# Reshaping an antibody interface with a KsgA/Dim1 methyltransferase

The target is a 16S ribosomal RNA methyltransferase of the KsgA/Dim1 family, from Alphaproteobacteria.

Target sequence: MANPKQLGALFPSSRALARAMAKCALEGLNSQEKILELGAGTGRFTQALIEAGIPEHRLICIEIDPNLGMYLKKKFPKAKIVLGNACALEEALKAEQLSMNIGVVVSGLPMLNFPDLVQKEILRGCFKVLKSKGQFLQFTYSPFTSIRSQCFPLEKTRKCWVFNNFPPATIWSYVLE

Starting antibody Fv, with heavy (HC) and light (LC) chains each numbered sequentially: VH: DVQLQESGPSLVKPSQTLSLTCSVTGDSITKYEWSWIRKFPGNRLEYMGYVGHNDYTYYNPSLKSRISITRDTSKNQYYLDLNSVTTEDTATYYCANVWGLYWGQGTLVTVSA VL: DIVLTQSPATLSVTPGNSVSLSCRASQSVENLLHWYQQKSHESPRLLIKFASILASGIPSRFSGSGSGTDFTLSINSVETEDFGMYFCQQLSISPSTFGGGTKLEIK

The two are predicted to dock like this:
């Protein structure tokens, strides 16, 4: 039986969400492709990807906060941690001379809180670096989508939801048509 | 258990702003996303919008810029403001979480001169 | 907007008999369809989530089926407390929309 204070502190749904996100990411990859993570934060999704069997060296993580970037480099020394802005994704990756073989983008960004123009710019950069029919994965804490931009011909798919957790969440896949 | 209760005026004059409060007890409103839904005479339900994590909002396009949904985490409350009301806005207004698991009792708001 | 058409508008049933209520969407909503019960002077009560999953605390005589555009709520052996309004809601395509309802009444 979980203490309500411990549930808030542990966020059990967040761990279940991270594992579900990692499973969705694996479904879209071949053995040579990399995963690009946006807004890696403290590395909760990053850790789940590794636990799901993605080799650490196939992870590229974009983080704008220098302190979190240094934390991530220490925690994931074989992953490529790029200090950069997801709105300038191509510039950030080019500056690091990274080879672009990205099969899936995993987003931890609060896309719903961004103005439409910011969402659009992030998506544009992502789909330029993604493989043909590569997935942009995003979650919401509601049954609804987080992506509002209509300027892209996106095929959206609800990959799964993590329910009976607190809070429930939905994982969305977006593919450029 | 999470409980929701709507409060506010039962009568509003045309052209005024309808303002309602949903008081949430039993858990923090920061753990959920919260909706307003209304039921018109004749039993037609309309999803009005929601406020969510980091104060993101979604509003039904049918309400355009007339609607505002906000929250106050220190009071554990969220709010509906509907501007420039007409008699067509007469309805029972419900607060609910976005998953439909918790609903308030509903409050009838009549818009008349 | 997605139109949800519920039929029949009214369904009269003798307690103990079984019934099925229909909800049809104007385009696919996948399995993102909820069923609610609403009795007079009460708030809506979630019965079935995601087309087929029984909500917590709801009796097993309720069940849901369907996907895409055609959905069914079934009540095995209707009890007197089951009379009231039943609504479907789609959550797949914004804005979320509701059906017009089916009134379940005593025959």
């Amino acid at each position: 039986m979980a203490n309500p204070k411990q549930l808030g502190a542990l966020f059990p749904s967040s761990r279940a969400l991270a594992r579900a996100m990692a499973k969705c990411a694996l479904e879209g990859l071949n053995s040579q492709e990399k995963i690009l993570e946006l807004g890696a934060g403290t590395g909760r999704f990053t850790q789940a990807l590794i636990e799901a069997g993605i080799p650490e060296h196939r992870l590229i993580c974009i983080e704008i906060d220098p302190n979190l970037g240094m934390y991530l480099k220490k925690k994931f020394p074989k992953a490529k941690i790029v200090l950069g802005n997801a709105c300038a994704l191509e510039e950030a990756l080019k500056a690091e001379q990274l080879s672009m073989n990205i099969g899936v983008v995993v987003s931890g960004l609060p896309m719903l809180n961004f103005p439409d123009l910011v969402q659009k710019e992030i998506l544009r950069g992502c789909f330029k670096v993604l493989k043909s029919k590569g997935q942009f994965l995003q979650f919401t804490y509601s049954p609804f989508t987080s992506i509002r931009s209509q300027c892209f011909p996106l095929e959206k798919t609800r990959k799964c939801w993590v329910f009976n957790n607190f809070p429930p969440a939905t994982i969305w896949s977006y593919v450029l048509e | 258990d999470v409980q929701l209760q709507e409060s506010g005026p039962s009568l509003v004059k045309p052209s005024q702003t309808l303002s309602l409060t949903c008081s949430v007890t039993g858990d923090s409103i920061t753990k959920y996303e919260w909706s307003w839904i209304r039921k018109f005479p004749g039993n037609r339900l309309e999803y009005m919008g929601y406020v969510g994590h980091n104060d993101y909002t979604y509003y039904n396009p049918s309400l355009k810029s007339r609607i505002s949904i906000t929250r106050d985490t220190s009071k554990n409350q969220y709010y509906l403001d509907l501007n420039s009301v007409t008699t067509e806005d007469t309805a029972t207004y419900y607060c609910a979480n976005v998953w439909g698991l918790y609903w308030g009792q509903g409050t009838l708001v009549t818009v008349s001169a | 907007d997605i139109v949800l058409t519920q039929s029949p508008a009214t369904l009269s049933v003798t307690p103990g008999n079984s019934v099925s209520l229909s909800c049809r969407a104007s385009q696919s909503v996948e399995n993102l369809l909820h069923w609610y019960q609403q009795k007079s002077h009460e708030s809506p009560r979630l019965l079935i989530k995601f087309a087929s999953i029984l909500a917590s605390g709801i009796p097993s005589r309720f069940s849901g089926s369907g996907s895409g555009t055609d959905f069914t709520l079934s009540i095995n052996s209707v009890e007197t407390e089951d009379f009231g309004m039943y609504f479907c809601q789609q959550l797949s395509i914004s804005p979320s929309t509701f059906g017009g309802g089916t009134k379940l009444e005593i025959k």

All structures and binding effects described here are computed predictions, not measurements.

## LC CDR3 and the heavy-chain loops

The first variant carries LC S94T, replacing a serine that only grazes target F144. Predicted affinity increases, and the variant becomes the template, the best design so far and the one on which further replacements are made. The threonine rests against target F144, although HC N54 loses its packing with target N113. The added methyl group probably offers the aromatic ring more nonpolar surface.

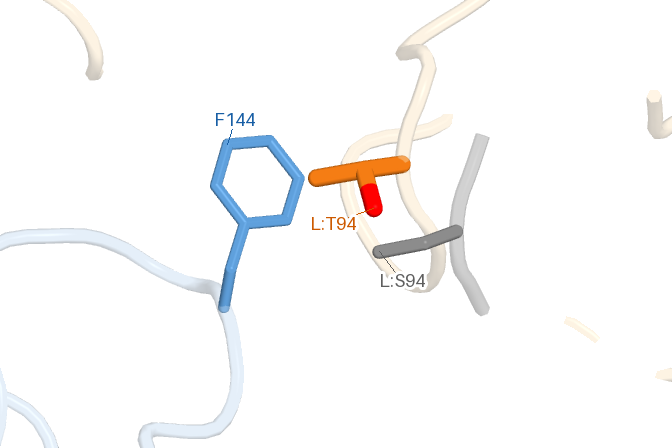
LC S94T beside target F144, with the old side chain gray, the new one orange and target residues blue. Throughout, dashed lines are the polar contacts of just the one model drawn; the text goes by what most predictions agree on, which may be fewer bonds.

HC Y32Q/LC N31S changes both CDR1 loops. In the template, the tyrosine lies against target P168 and the asparagine brushes target W161. The pair ranks better and is carried forward. The glutamine only skims target P168, the serine has no steady partner, and packing is lost between HC Y56 and target N113 and between LC S96 and target F144. These reduced contacts do not explain the gain.

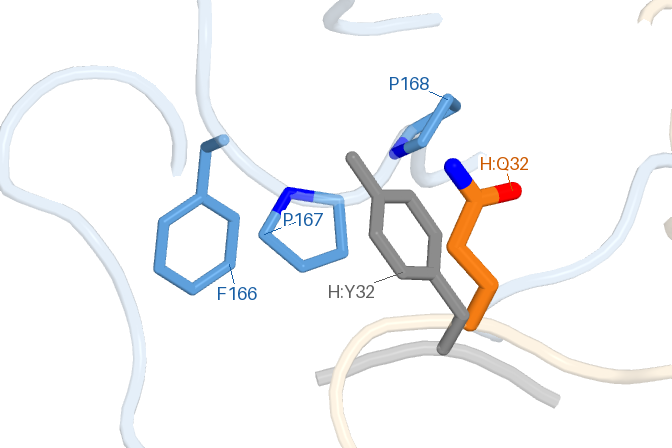
HC Y32Q near target F166, P167 and P168.

HC L101N replaces a CDR3 leucine that sits against target F163. Predicted affinity decreases sharply, and no reliable bound structure emerges. Asparagine is similar in size but polar, so it probably makes a poor neighbor for the phenyl ring.

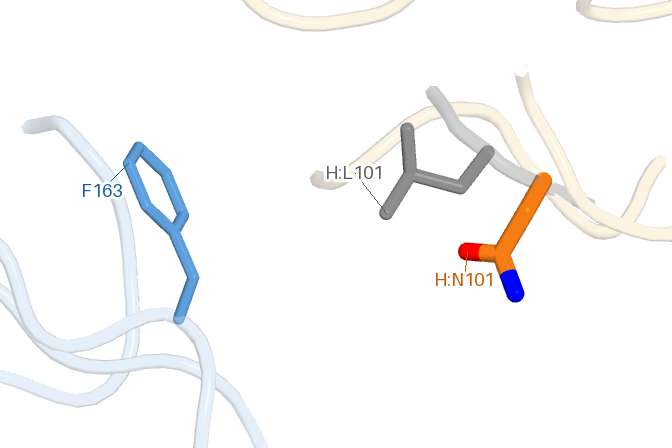
HC L101N and target F163.

In HC Y50R/LC S92H, the outgoing tyrosine touches target F144, while the serine hydrogen-bonds to target R158 through both backbone and side chain. The variant ranks far worse and cannot be placed on the target with confidence. A charge beside target F144 or the loss of the serine hydroxyl could be responsible, but the two effects cannot be separated.

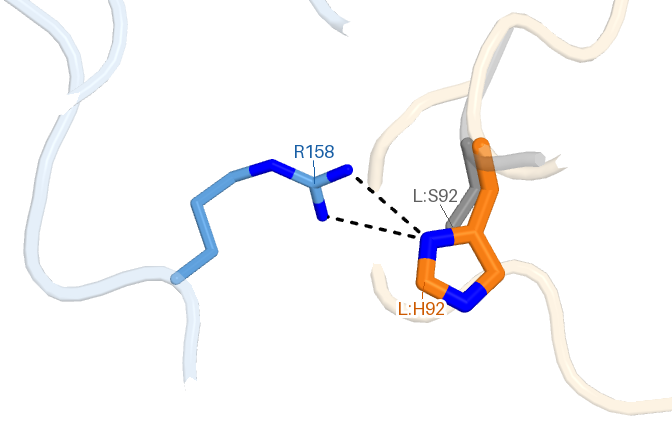
LC S92H and target R158.

LC S96K alters a CDR3 serine at the fringe of target F144. It is predicted to destabilize the complex greatly, leaving the binding mode uncertain. A long, charged side chain may be hard to accommodate beside this nonpolar patch.

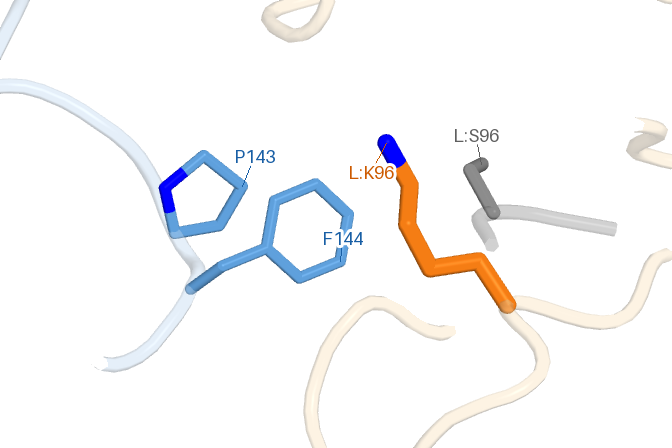
LC S96K near target P143 and F144.

LC S96P replaces the same serine, with its glancing contact to target F144. Predicted affinity is essentially unchanged, and the template keeps serine. Proline packs against the ring, LC I53 reaches target F163, and HC W99 exchanges its contact with target F163 for a hydrogen bond to the backbone of target P168. The position seems to tolerate compact, uncharged residues.

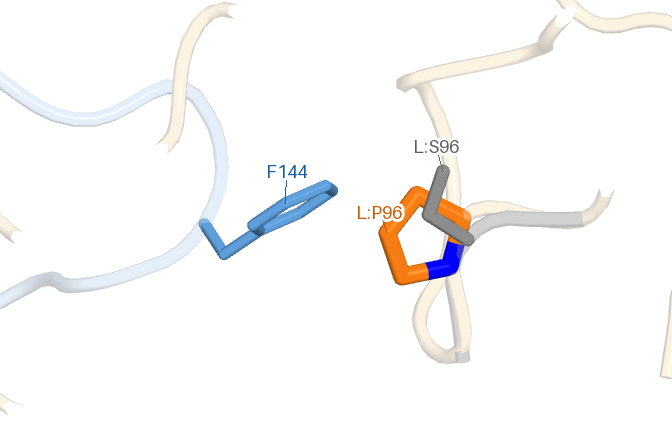
LC S96P beside target F144, with the old binder laid onto the new pose.

## Around target Y141, R158 and N113

HC E33Q/LC E30D changes two glutamates: the first lies against target Y141, and the second forms a salt bridge with target R158. The pair is expected to hurt binding severely. The aspartate keeps the salt bridge, and the glutamine hydrogen-bonds to the backbone of target Y141. Elsewhere, LC I53 gains contact with target F163 as HC W99 loses it, HC V98 leaves target F144, and HC N54 loses its backbone hydrogen bond to target N113. Even conservative replacements may therefore unsettle other loops.

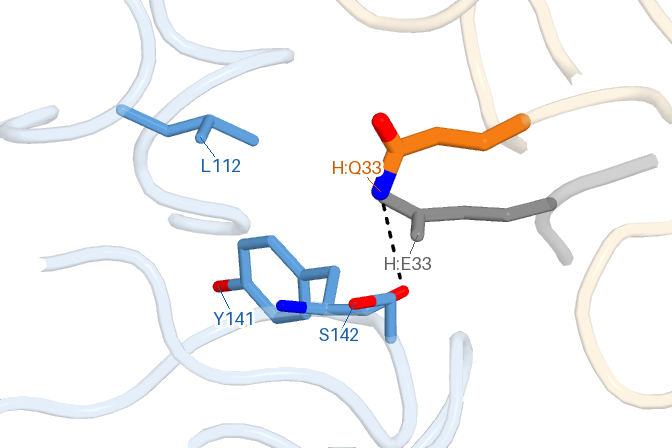
HC E33Q among target L112, Y141 and S142.

HC V98Y/LC L32I replaces a valine nestled against target S142, P143 and F144, and a leucine touching target R158 and W161. Predicted affinity decreases steeply, with no dependable structure of the complex. Tyrosine may be too bulky or isoleucine the wrong shape; this variant cannot tell them apart.

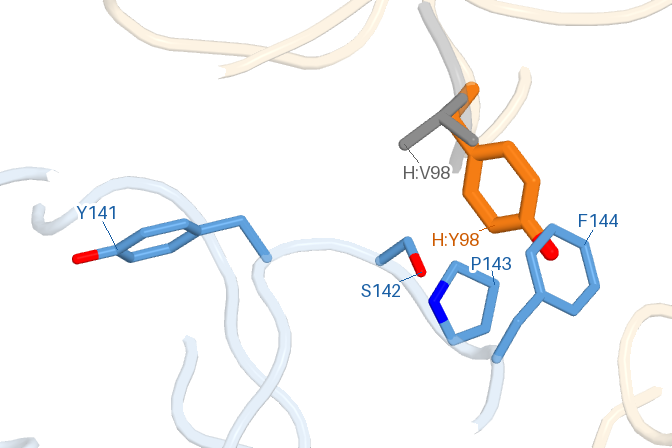
HC V98Y laid onto the earlier design's pose, near target Y141 through F144.

HC Y50R/N54H alters two CDR2 residues. The tyrosine contacts target F144, and the asparagine's backbone hydrogen-bonds to target N113. The variant ranks worse. Both contacts survive and the histidine also reaches target L10, but HC E33 loses its packing with target Y141. Both variants containing HC Y50R lose ground, which suggests that tyrosine suits the neighboring ring better, although neither isolates that replacement.

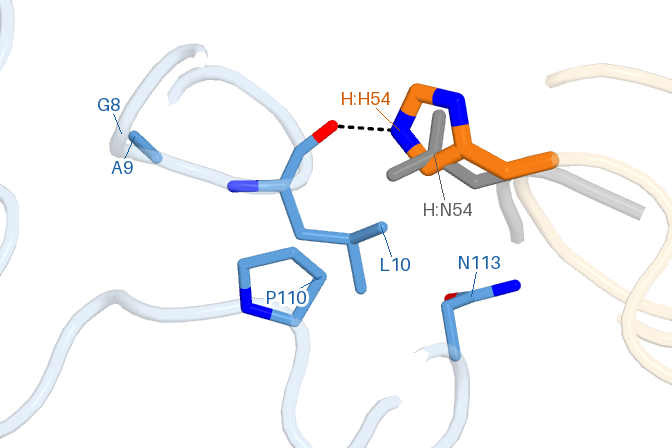
HC N54H with nearby target residues, including L10 and N113.

## LC CDR3 facing target R158 and W161

LC S92W replaces the serine whose backbone and hydroxyl both hydrogen-bond to target R158. It is predicted to stabilize the complex and joins the template. Tryptophan keeps the backbone bond and lays its ring against target R158 and W161, whose flat side chains plausibly suit a broad aromatic partner.

The antibody also shifts on the target. HC Q32 meets target P167, and HC E33 forms hydrogen bonds to target S142 and T145. Meanwhile, HC E33 and HC H53 stop packing against target Y141, and HC N54 loses its backbone bond to target N113. The gain may owe as much to this repositioning as to the ring's own contacts.

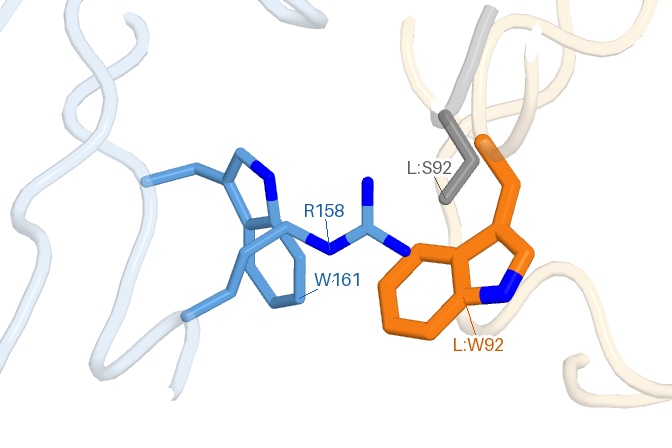
LC S92W with target R158 and W161.

LC I53T/W92K replaces that tryptophan, in contact with target R158 and W161, along with a CDR2 isoleucine touching target F163. The variant ranks about the same, so the template stays. Threonine makes no lasting contact, lysine keeps only the backbone bond to target R158, and HC N54 gains a hydrogen bond to the backbone of target L112. That bond may offset the lost packing; in this combination, at least, tryptophan is dispensable.

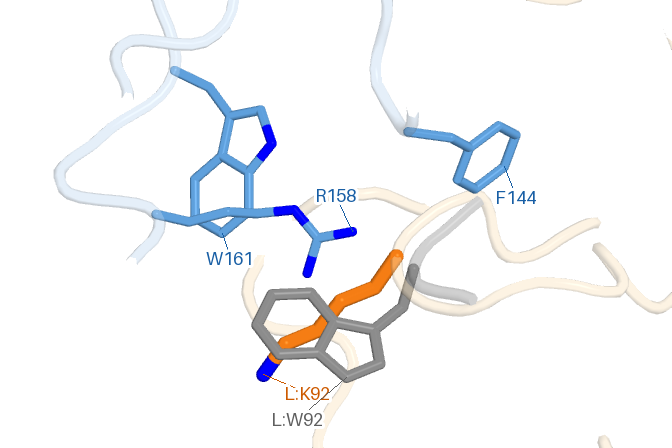
LC W92K near target F144, R158 and W161.

HC Q32F/LC W92S changes the glutamine resting on target P167 and returns the tryptophan beside target R158 and W161 to serine. Predicted affinity decreases. Phenylalanine touches target P168, and serine retains only the backbone bond to target R158. The antibody shifts again: HC E33 and HC H53 return to target Y141, while hydrogen bonds are lost from HC E33 to target S142 and T145 and from HC Y50 to target T145. Undoing the earlier repositioning is a likely cause, though the phenylalanine may contribute.

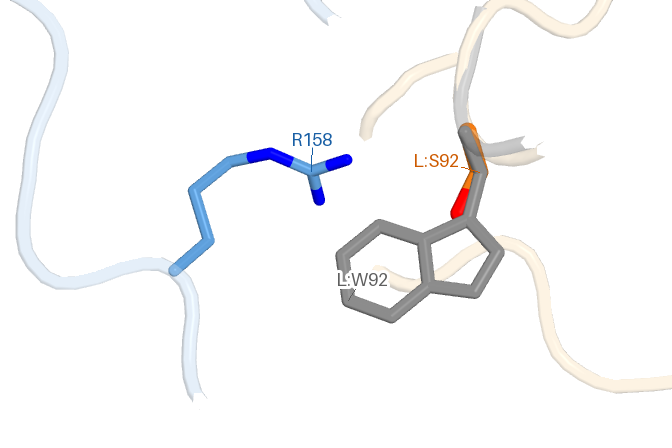
LC W92S beside target R158, with the old binder laid onto the new pose.

## Heavy-chain contacts with the target loops

HC H53Y replaces a CDR2 histidine lying against target L112 and N113. It is expected neither to help nor to hurt appreciably, and is not kept. Tyrosine touches only target L112, so either ring appears adequate here.

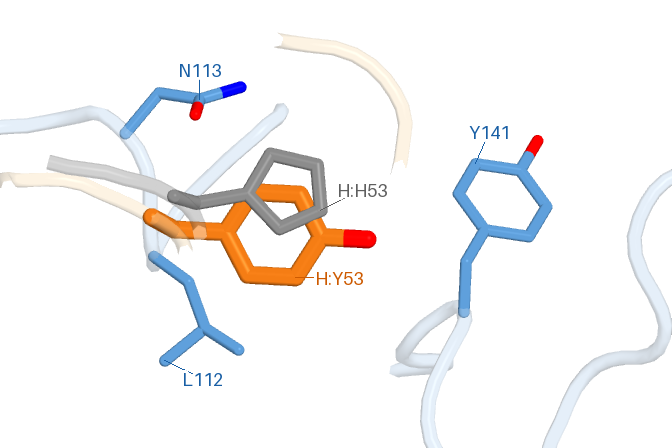
HC H53Y near target L112, N113 and Y141.

HC E33Y/V98Y replaces the glutamate bonded to target S142 and T145 and the valine beside target P143 and F144. The variant ranks far worse and yields no trustworthy bound structure. Two large rings may crowd this target loop while removing the carboxylate's hydrogen bonds.

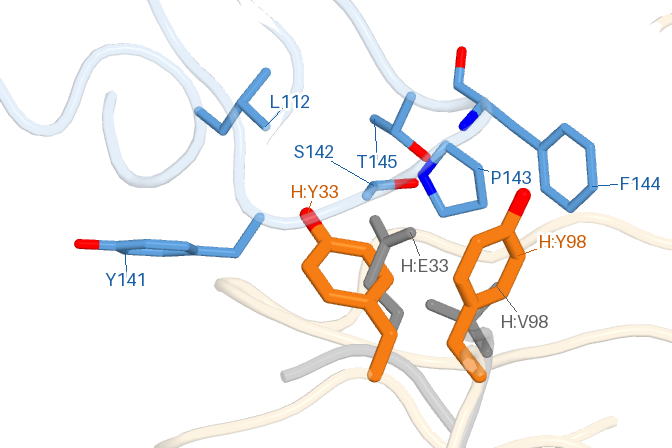
HC E33Y/V98Y laid onto the earlier design's pose, near target L112 and Y141 through T145.

HC W99L changes a CDR3 tryptophan that contacts target Y141, S142, P143, P168 and A169 and hydrogen-bonds to the backbones of target Y141 and P168. Predicted affinity decreases greatly, and the antibody's placement becomes uncertain. Leucine has no side-chain hydrogen-bond donor and is probably too small to bridge the two target segments.

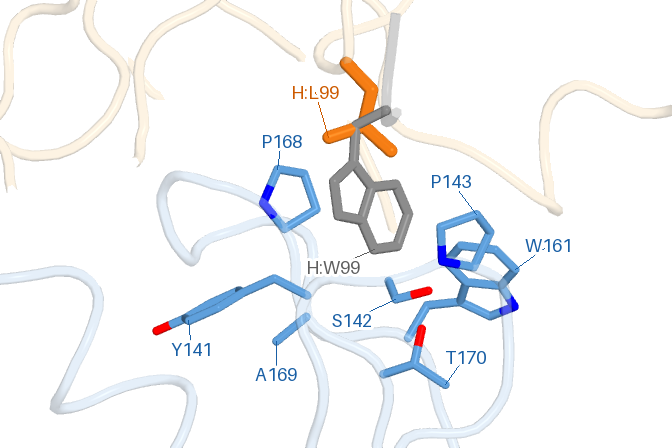
HC W99L among target residues including Y141, P143, P168 and A169.

## Light-chain contacts with target P143, W161 and F163

LC L91R replaces a CDR3 leucine seated on target P143. This is expected to hurt badly, and no convincing complex is modelled. Arginine probably brings excess length and an unpaired charge to a nonpolar contact.

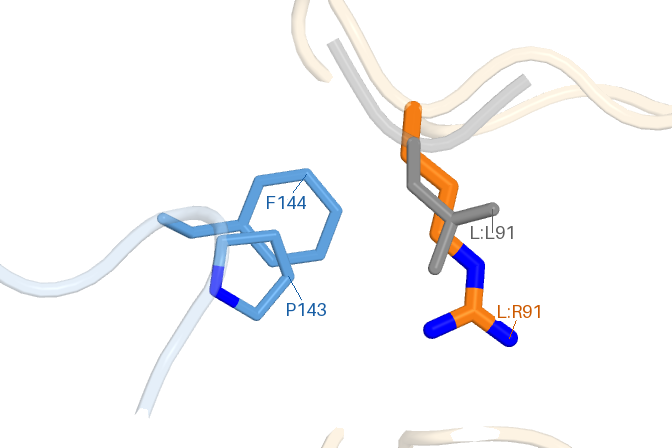
LC L91R laid onto the earlier design's pose, beside target P143 and F144.

LC L32I, now on its own, changes the CDR1 leucine touching target W161 and F163. It is predicted to destabilize the complex strongly, with no well-defined binding mode. Isoleucine has the same size but branches nearer the backbone, so shape seems to matter here. This replacement could by itself account for the result of HC V98Y/LC L32I, leaving the effect of HC V98Y alone unresolved.

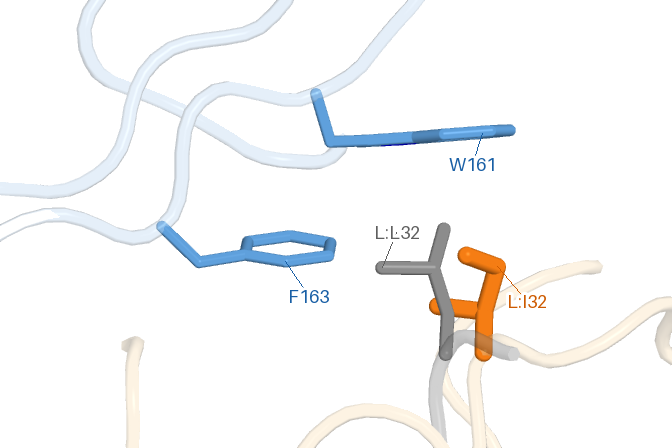
LC L32I laid onto the earlier design's pose, beside target W161 and F163.

## The interface as a whole

The best design is HC Y32Q/LC N31S/LC S92W/LC S94T. It ranks far better than the starting antibody, and its interface is predicted with confidence.

Final sequence: VH: DVQLQESGPSLVKPSQTLSLTCSVTGDSITKQEWSWIRKFPGNRLEYMGYVGHNDYTYYNPSLKSRISITRDTSKNQYYLDLNSVTTEDTATYYCANVWGLYWGQGTLVTVSA VL: DIVLTQSPATLSVTPGNSVSLSCRASQSVESLLHWYQQKSHESPRLLIKFASILASGIPSRFSGSGSGTDFTLSINSVETEDFGMYFCQQLWITPSTFGGGTKLEIK

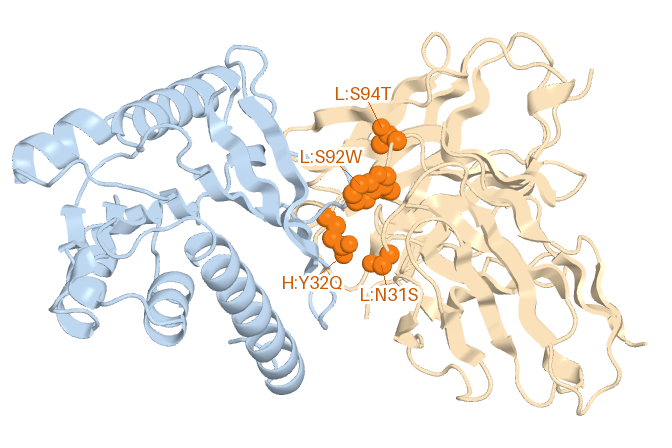
The final complex, with the target pale blue, the binder pale orange and side chains that differ from the start as orange spheres.

The predictions favor closely fitted nonpolar side chains over target P143, F144, W161, F163 and P168. Single replacements give the clearest support to HC W99, which combines broad packing with hydrogen bonds to the target backbone, and to the leucines HC L101, LC L32 and LC L91. Threonine is preferred to serine at LC 94. Tryptophan is preferred to serine at LC 92, although lysine paired with LC I53T does about as well.

Evidence from paired replacements is less direct. It favors keeping the glutamates HC E33 and LC E30, the aromatic HC Y50 and the small HC V98, and combining HC Q32 with LC S31. There is some freedom at HC 53, which accepts histidine or tyrosine, and at LC 96, which accepts serine or proline.

The predictions disfavor long, positively charged residues at LC 91 and LC 96, a polar amide at HC 101, a smaller aliphatic residue in place of HC W99, and even a change of branching at LC 32.